The target is a DUF374 domain-containing protein from the bacterium Anaerosporobacter, possibly one domain of a longer chain: MVGDKIAGYWHGDSYSSQLLMRHMGRRHNKVTVLVTADRRGDYIERMLASYHGNVLRAHDGFGMKEVYREIIEYAKNEEGTFATSLDGPLGPYHEPKKLVFFLAEKAKKEMVFLQFNYSHCISMKNRWDQYKIPLPFTKITIRVNDLGMITKKNLKEYKNLLQEF

The starting binder is a nanobody, a single antibody domain of 123 residues, numbered here straight along the chain: QVQLVESGGGLVQAGGSLRLSCAASGAGASKLSMTWFRQAPGKEREFVAAVSSSGVLTTYLPSVKGRFTISRDNAKNTVYLQMSSLKPEDTAVYYCGGLGKGLSKRSEDYEYWGQGTQVTVSS

The region of the target in question combines a strand running from N54 to A58, the loop residues H59 and F62 just after it, and a helix that includes E66, E70, E73 and N77. It offers a greasy patch, exposed strand backbone and a good deal of negative charge. The binder residues discussed below lie in two of its binding loops, CDR2 and CDR3. All structures and outcomes here are computed from models, not measured in a laboratory. At the outset, the model does not settle on a reliable placement for the starting binder, so its contacts cannot be read residue by residue.

Which better describes the S54Y variant: a stronger binder than the parent, here the starting design, or a weaker one? A weaker one, by prediction. Position 54 is in CDR2, where the mutation swaps a small hydroxyl side chain for a large aromatic one. Neither version has a placement clear enough to show contacts, but the added bulk may be hard to fit. The parent is unchanged.

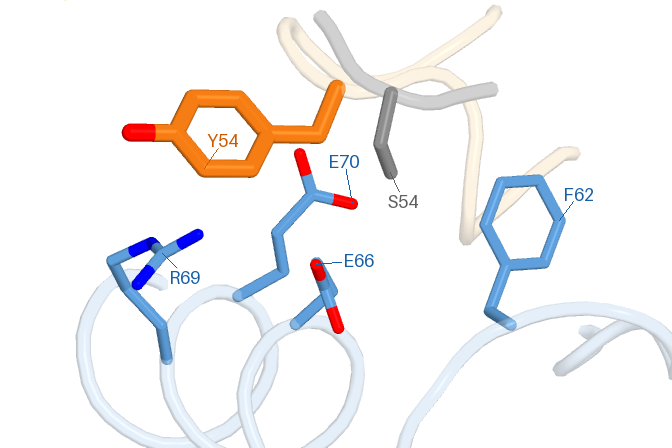
S54Y in close-up, with the old side chain in gray, the new one in orange and target residues F62, E66, R69 and E70 in blue. Here and below, any dashes link polar atoms that lie close in one sampled model; the text follows the consensus of the predictions, so the two can differ.

Where does the G55M variant land relative to the parent? Below it, the model predicts. G55 is the next residue along CDR2, and glycine has no side chain at all, while methionine brings a long, flexible, greasy one. No dependable contacts are available before or after, so any cause is a guess; lost backbone freedom is one possibility. The mutation is not kept.

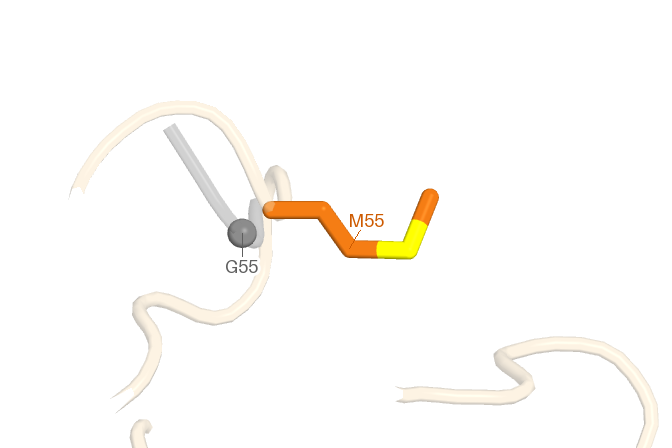
G55M in close-up, with no target residue near enough to be drawn.

How does T58K rate as a modification to the binder's binding? Harmful, most likely. This CDR2 mutation replaces a compact threonine with a long, positively charged lysine. The interface remains unresolved in both versions, so the contacts explain nothing here. Losing the small hydroxyl side chain may matter more than gaining a charge. The parent stays as it was.

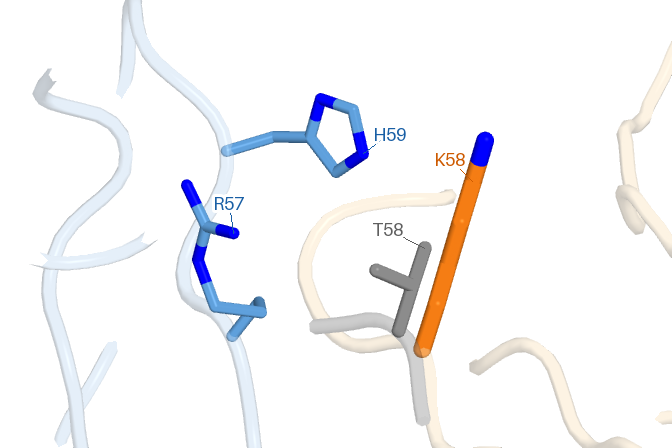
T58K in close-up, with target residues R57 and H59.

How does the G102K variant fare against the target compared with the parent? It is predicted to fare worse. G102 is in CDR3, and the mutation gives a bare glycine a long, charged side chain. Lysine could in principle suit an acidic surface, yet the prediction goes the other way, perhaps because the loop needs a residue this small. With no trustworthy placement, that remains an inference. The mutation is dropped.

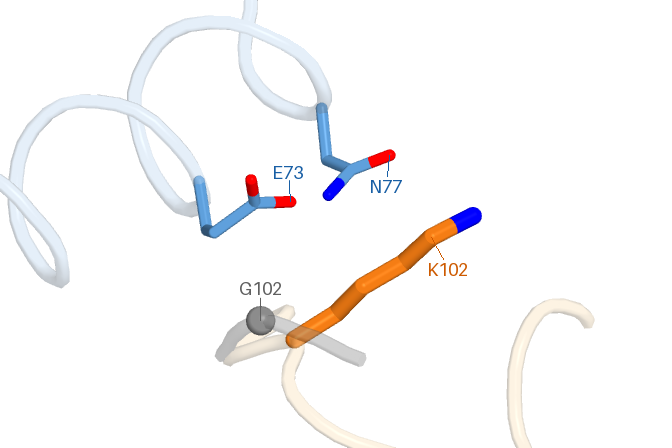
G102K in close-up, with target residues E73 and N77.

If the L57I variant were made, would it lose grip on the target? Yes, its grip would be expected to loosen. L57 is in CDR2, and isoleucine is just as greasy and the same size, but branched differently. If the ranking holds, shape rather than greasiness is the likelier issue. The model shows no firm contacts that could confirm it, and L57 stays.

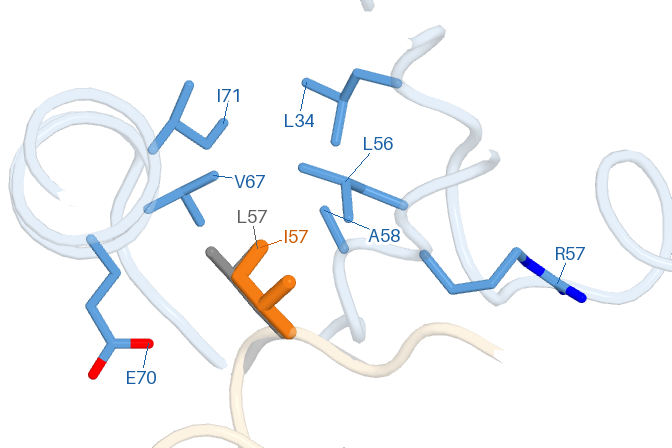
L57I in close-up, with target residues L34, L56, R57, A58, V67, E70 and I71.

Is the T58L variant a stronger binder than the parent, or a weaker one? A weaker one, according to the prediction. The mutation returns to position 58 in CDR2, this time trading threonine for a purely greasy leucine. Like lysine there, leucine lacks threonine's hydroxyl, which may be what the site misses. Contacts are again unavailable on both sides of the change. T58 is retained.

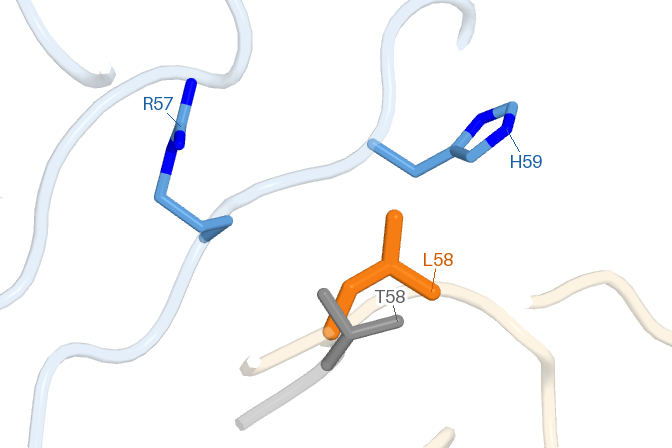
T58L in close-up, with target residues R57 and H59.

Where would the S54W variant land relative to the parent? Below it, by prediction. Tryptophan is the largest natural side chain, and here it replaces one of the smallest, at the CDR2 position where tyrosine was tried. Excess bulk is again a plausible reason, though the model has no settled interface in which to check it. Serine remains in the parent.

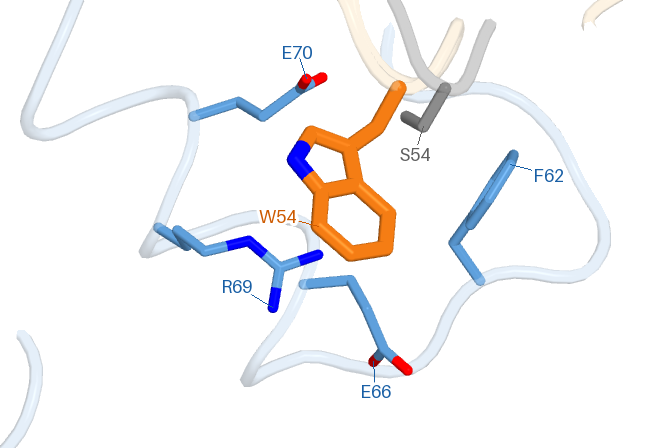
S54W in close-up, with target residues F62, E66, R69 and E70.

What rating does L57F earn as a modification to the binder's binding? Harmful, most likely. Phenylalanine keeps position 57 greasy but substitutes a flat, bulky ring for leucine's compact branched chain. Along with the isoleucine result, this hints that leucine's particular shape suits this part of CDR2. The contacts are too uncertain to say more, and the parent carries on unchanged.

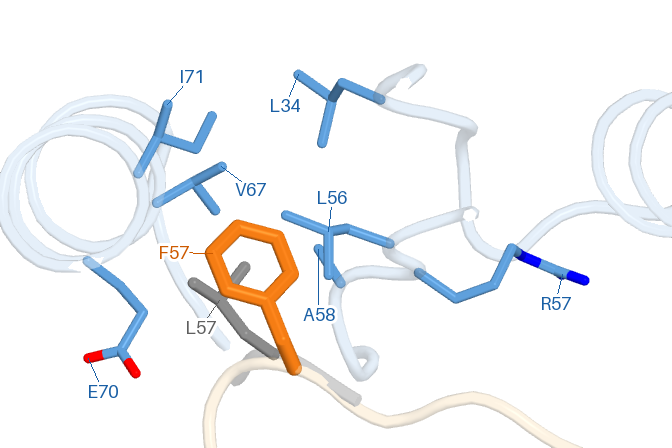
L57F in close-up, with target residues L34, L56, R57, A58, V67, E70 and I71.

How, briefly, does the K101E variant fare compared with the parent? Worse, the model predicts. K101 is in CDR3, and the mutation reverses its charge from positive to negative. The target region is rich in glutamates, so repulsion between like charges is a reasonable suspicion. No clear contact is modelled for either residue, however. The lysine stays.

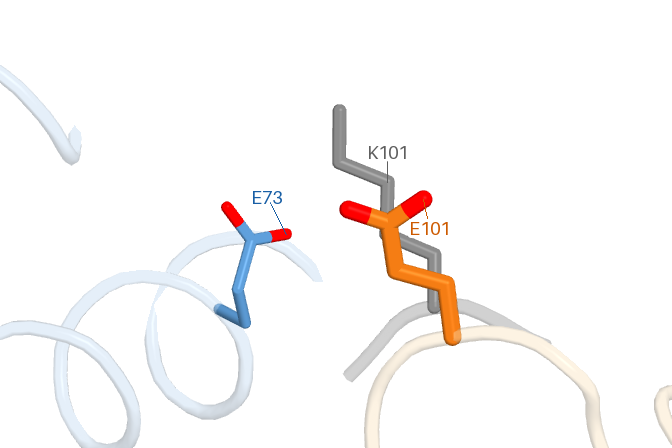
K101E in close-up, with target residue E73.

Would the T59R variant, if made, lose its grip on the target? Yes, its grip is predicted to loosen. T59 is in CDR2, and arginine is far longer than threonine and carries a positive charge. Its size may be too much for the space available, even with acidic residues in the region. The model gives no reliable contacts to test that, and the mutation is set aside.

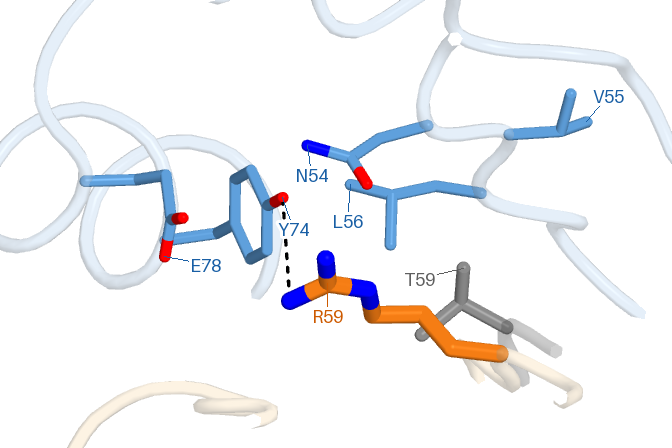
T59R in close-up, with target residues N54, V55, L56, Y74 and E78.

Which describes the T59Q variant better: a stronger binder than the parent, or a weaker one? A weaker one, as predicted. Glutamine is polar like threonine and uncharged, but longer. Since arginine also ranks lower here, length is a likelier common problem than charge. That is inference only, because the interface is still unresolved. T59 is kept.

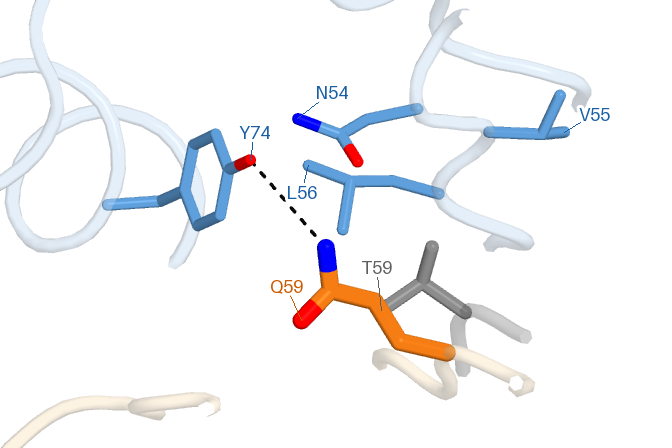
T59Q in close-up, with target residues N54, V55, L56 and Y74.

Where does the G55P variant sit relative to the parent? Below it, by prediction. This mutation puts the most rigid residue where the most flexible one was, in the middle of CDR2. Methionine also ranks lower at this position, so the loop may depend on glycine's freedom. No contacts are available to support or refute the idea. The parent is still the starting design.

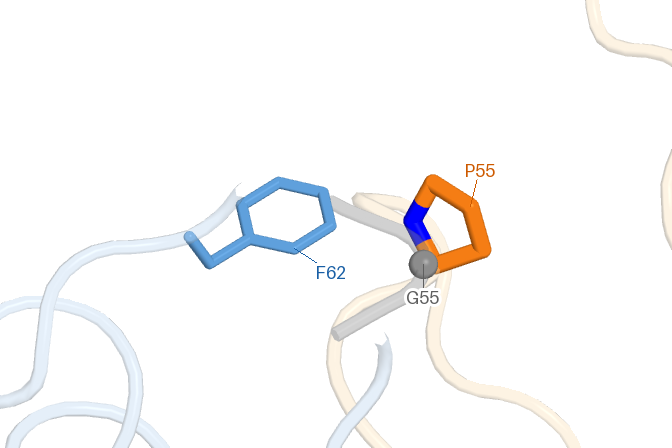
G55P in close-up, with target residue F62.

And how does V56A rate as a modification to the binder's binding? Beneficial, most likely, and by a large margin. The mutation trims a CDR2 valine down to alanine. Before it, the model has no dependable placement; with it, A56 pairs backbone to backbone with the target's H59 and rests against F62. The smaller side chain may let the loop come close enough to the target, although the old contacts are too unclear to prove it. V56A is carried forward, and the parent now has an interface that can be read.

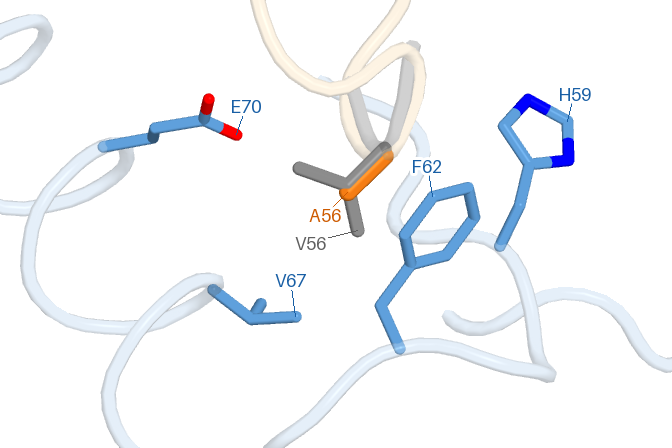
V56A in close-up, with target residues H59, F62, V67 and E70.

How does the S54F variant fare against this new parent? Much worse, the model predicts. In the parent, S54 sits against the target's E66 and hydrogen-bonds to E70 through both its side chain and its backbone. F54 keeps the backbone bond and touches F62, E66 and E70, but its side chain can no longer hydrogen-bond. A greasy ring beside two acids is probably a poor trade for a small hydroxyl. S54 stays.

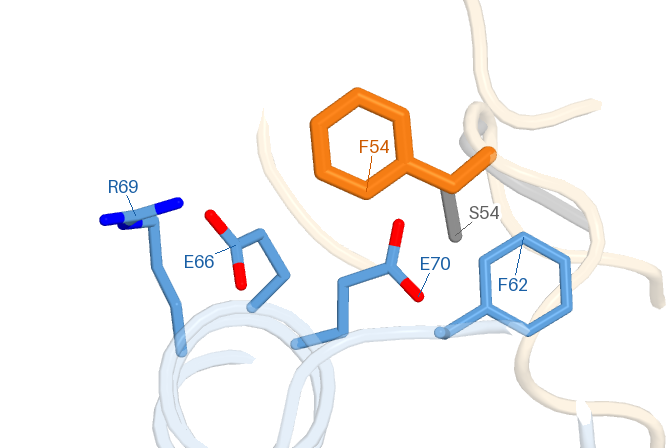
S54F in close-up, with target residues F62, E66, R69 and E70.

If the G102M variant were made, would it lose grip on the target? Yes, its grip is expected to loosen. In the parent, the backbone of G102 in CDR3 hydrogen-bonds to the target's E73. M102 gains packing against E73 and N77 but loses that bond. Elsewhere, S52 no longer touches E70, and the backbone bond from L103 to N77 disappears. The new side chain may disturb how the loop sits, costing more than its packing returns. The mutation is not kept.

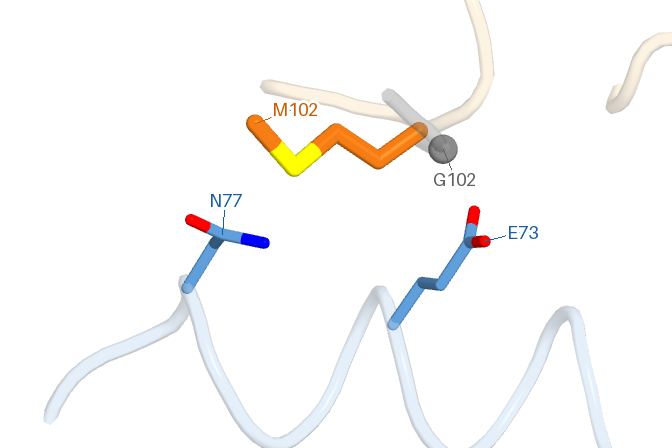
G102M in close-up, with target residues E73 and N77.

Is the K105H variant a stronger binder than the parent, or a weaker one? A stronger one, by prediction. K105, in CDR3, hydrogen-bonds to the target's N54, lies against E78 and bonds to E78 through its backbone. H105 keeps the backbone bond, adds a side-chain hydrogen bond to E78, and packs against N54, Y74 and E78. It gives up the bond to N54, and P62 of the binder loses its contact with the target's H52. Histidine's flat ring probably suits the neighboring tyrosine better than lysine's chain does. K105H joins V56A in the parent.

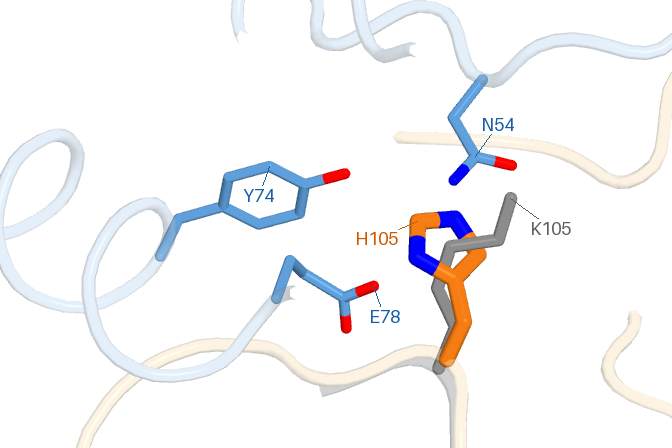
K105H in close-up, with target residues N54, Y74 and E78.

Where does the G102P variant land relative to the updated parent? Below it, the model predicts. P102 packs against the target's E73 but loses the backbone hydrogen bond that G102 makes there. The backbone bonds from K101 and L103 to N77 vanish too, as does the packing of S52 on E70. Proline has no backbone N-H to offer, and its stiffness may also upset the loop. Glycine remains at 102.

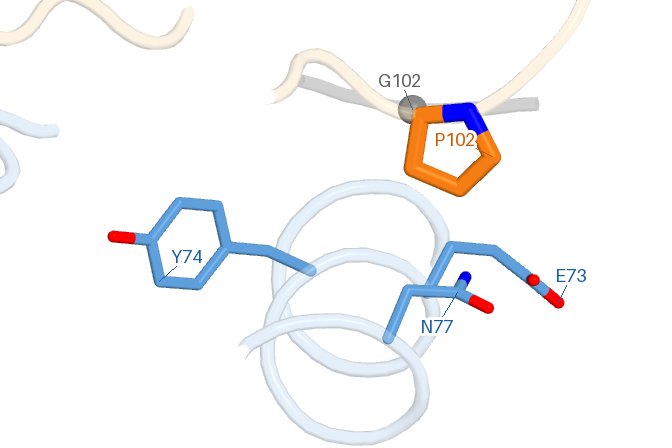
G102P in close-up, with target residues E73, Y74 and N77.

How does S53P rate as a modification to the binder's binding? Neutral, most likely. In the parent, S53 of CDR2 hydrogen-bonds to the target's E70; P53 only packs against it. The backbone bond from G102 to E73 is also lost. On contacts alone a decline would seem likelier, and nothing in the modelled interface explains why the two come out about even. With no predicted gain, the parent keeps its serine.

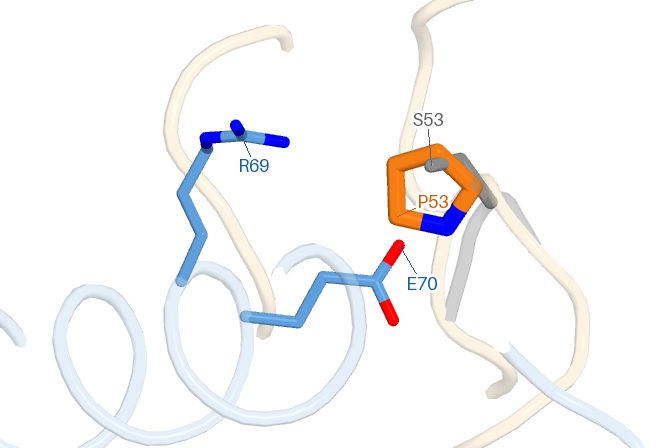
S53P in close-up, with target residues R69 and E70.

The best design overall is therefore the starting nanobody with two mutations, V56A and K105H, and it is predicted to bind far better than the start: QVQLVESGGGLVQAGGSLRLSCAASGAGASKLSMTWFRQAPGKEREFVAAVSSSGALTTYLPSVKGRFTISRDNAKNTVYLQMSSLKPEDTAVYYCGGLGKGLSHRSEDYEYWGQGTQVTVSS

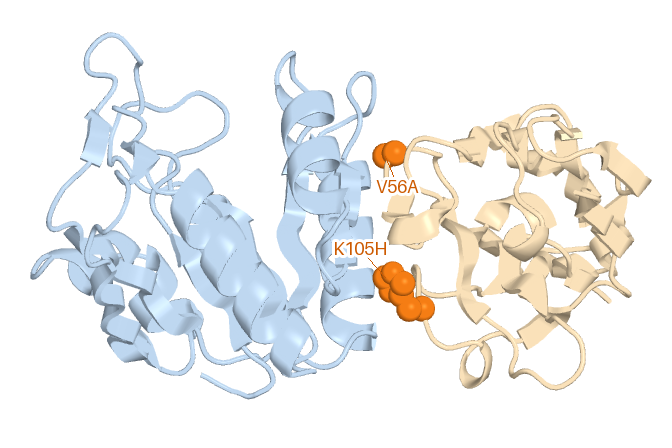
The whole final complex, with the target in pale blue, the binder in pale orange and the side chains that differ from the start as orange spheres.

What does this target want from a binder? In the final model, CDR2 and CDR3 share the work. In CDR2, the predictions favor small hydroxyl side chains near the acidic helix: S52, S53 and S54 all hydrogen-bond to E70. Large aromatics at 54 are best avoided, since all three tried there rank lower, while 53 appears more tolerant. Position 56 favors a small residue, with alanine close to H59 and F62. Next to it, L57 fills a greasy patch around L56, A58 and I71, and neither a rearranged nor an aromatic replacement is predicted to match it. T58 bonds to H59, and T59 to the backbone of V55, so compact hydroxyl residues look right at both.

In CDR3, G102 is best left bare, as lysine, methionine and proline all rank lower. Its backbone bonds to E73, while those of K101 and L103 bond to N77. L103 also packs on Y74, and S104 hydrogen-bonds to E78. Position 105 favors histidine, which can both stack against its neighbors and bond to E78. Outside the loops, K65 forms a salt bridge with E45, a sensible match for an acidic surface, though no trial tests it. Adding negative charge looks unwise, but only K101E speaks to that.

Some doubt remains. The mutations at 55, 57, 58, 59 and 101 were judged only on the starting design, before the model had a settled interface, so the reasons offered for them are the least secure. G55 shows no direct contact even in the final model, and its preference for glycine may concern the loop's shape more than the target.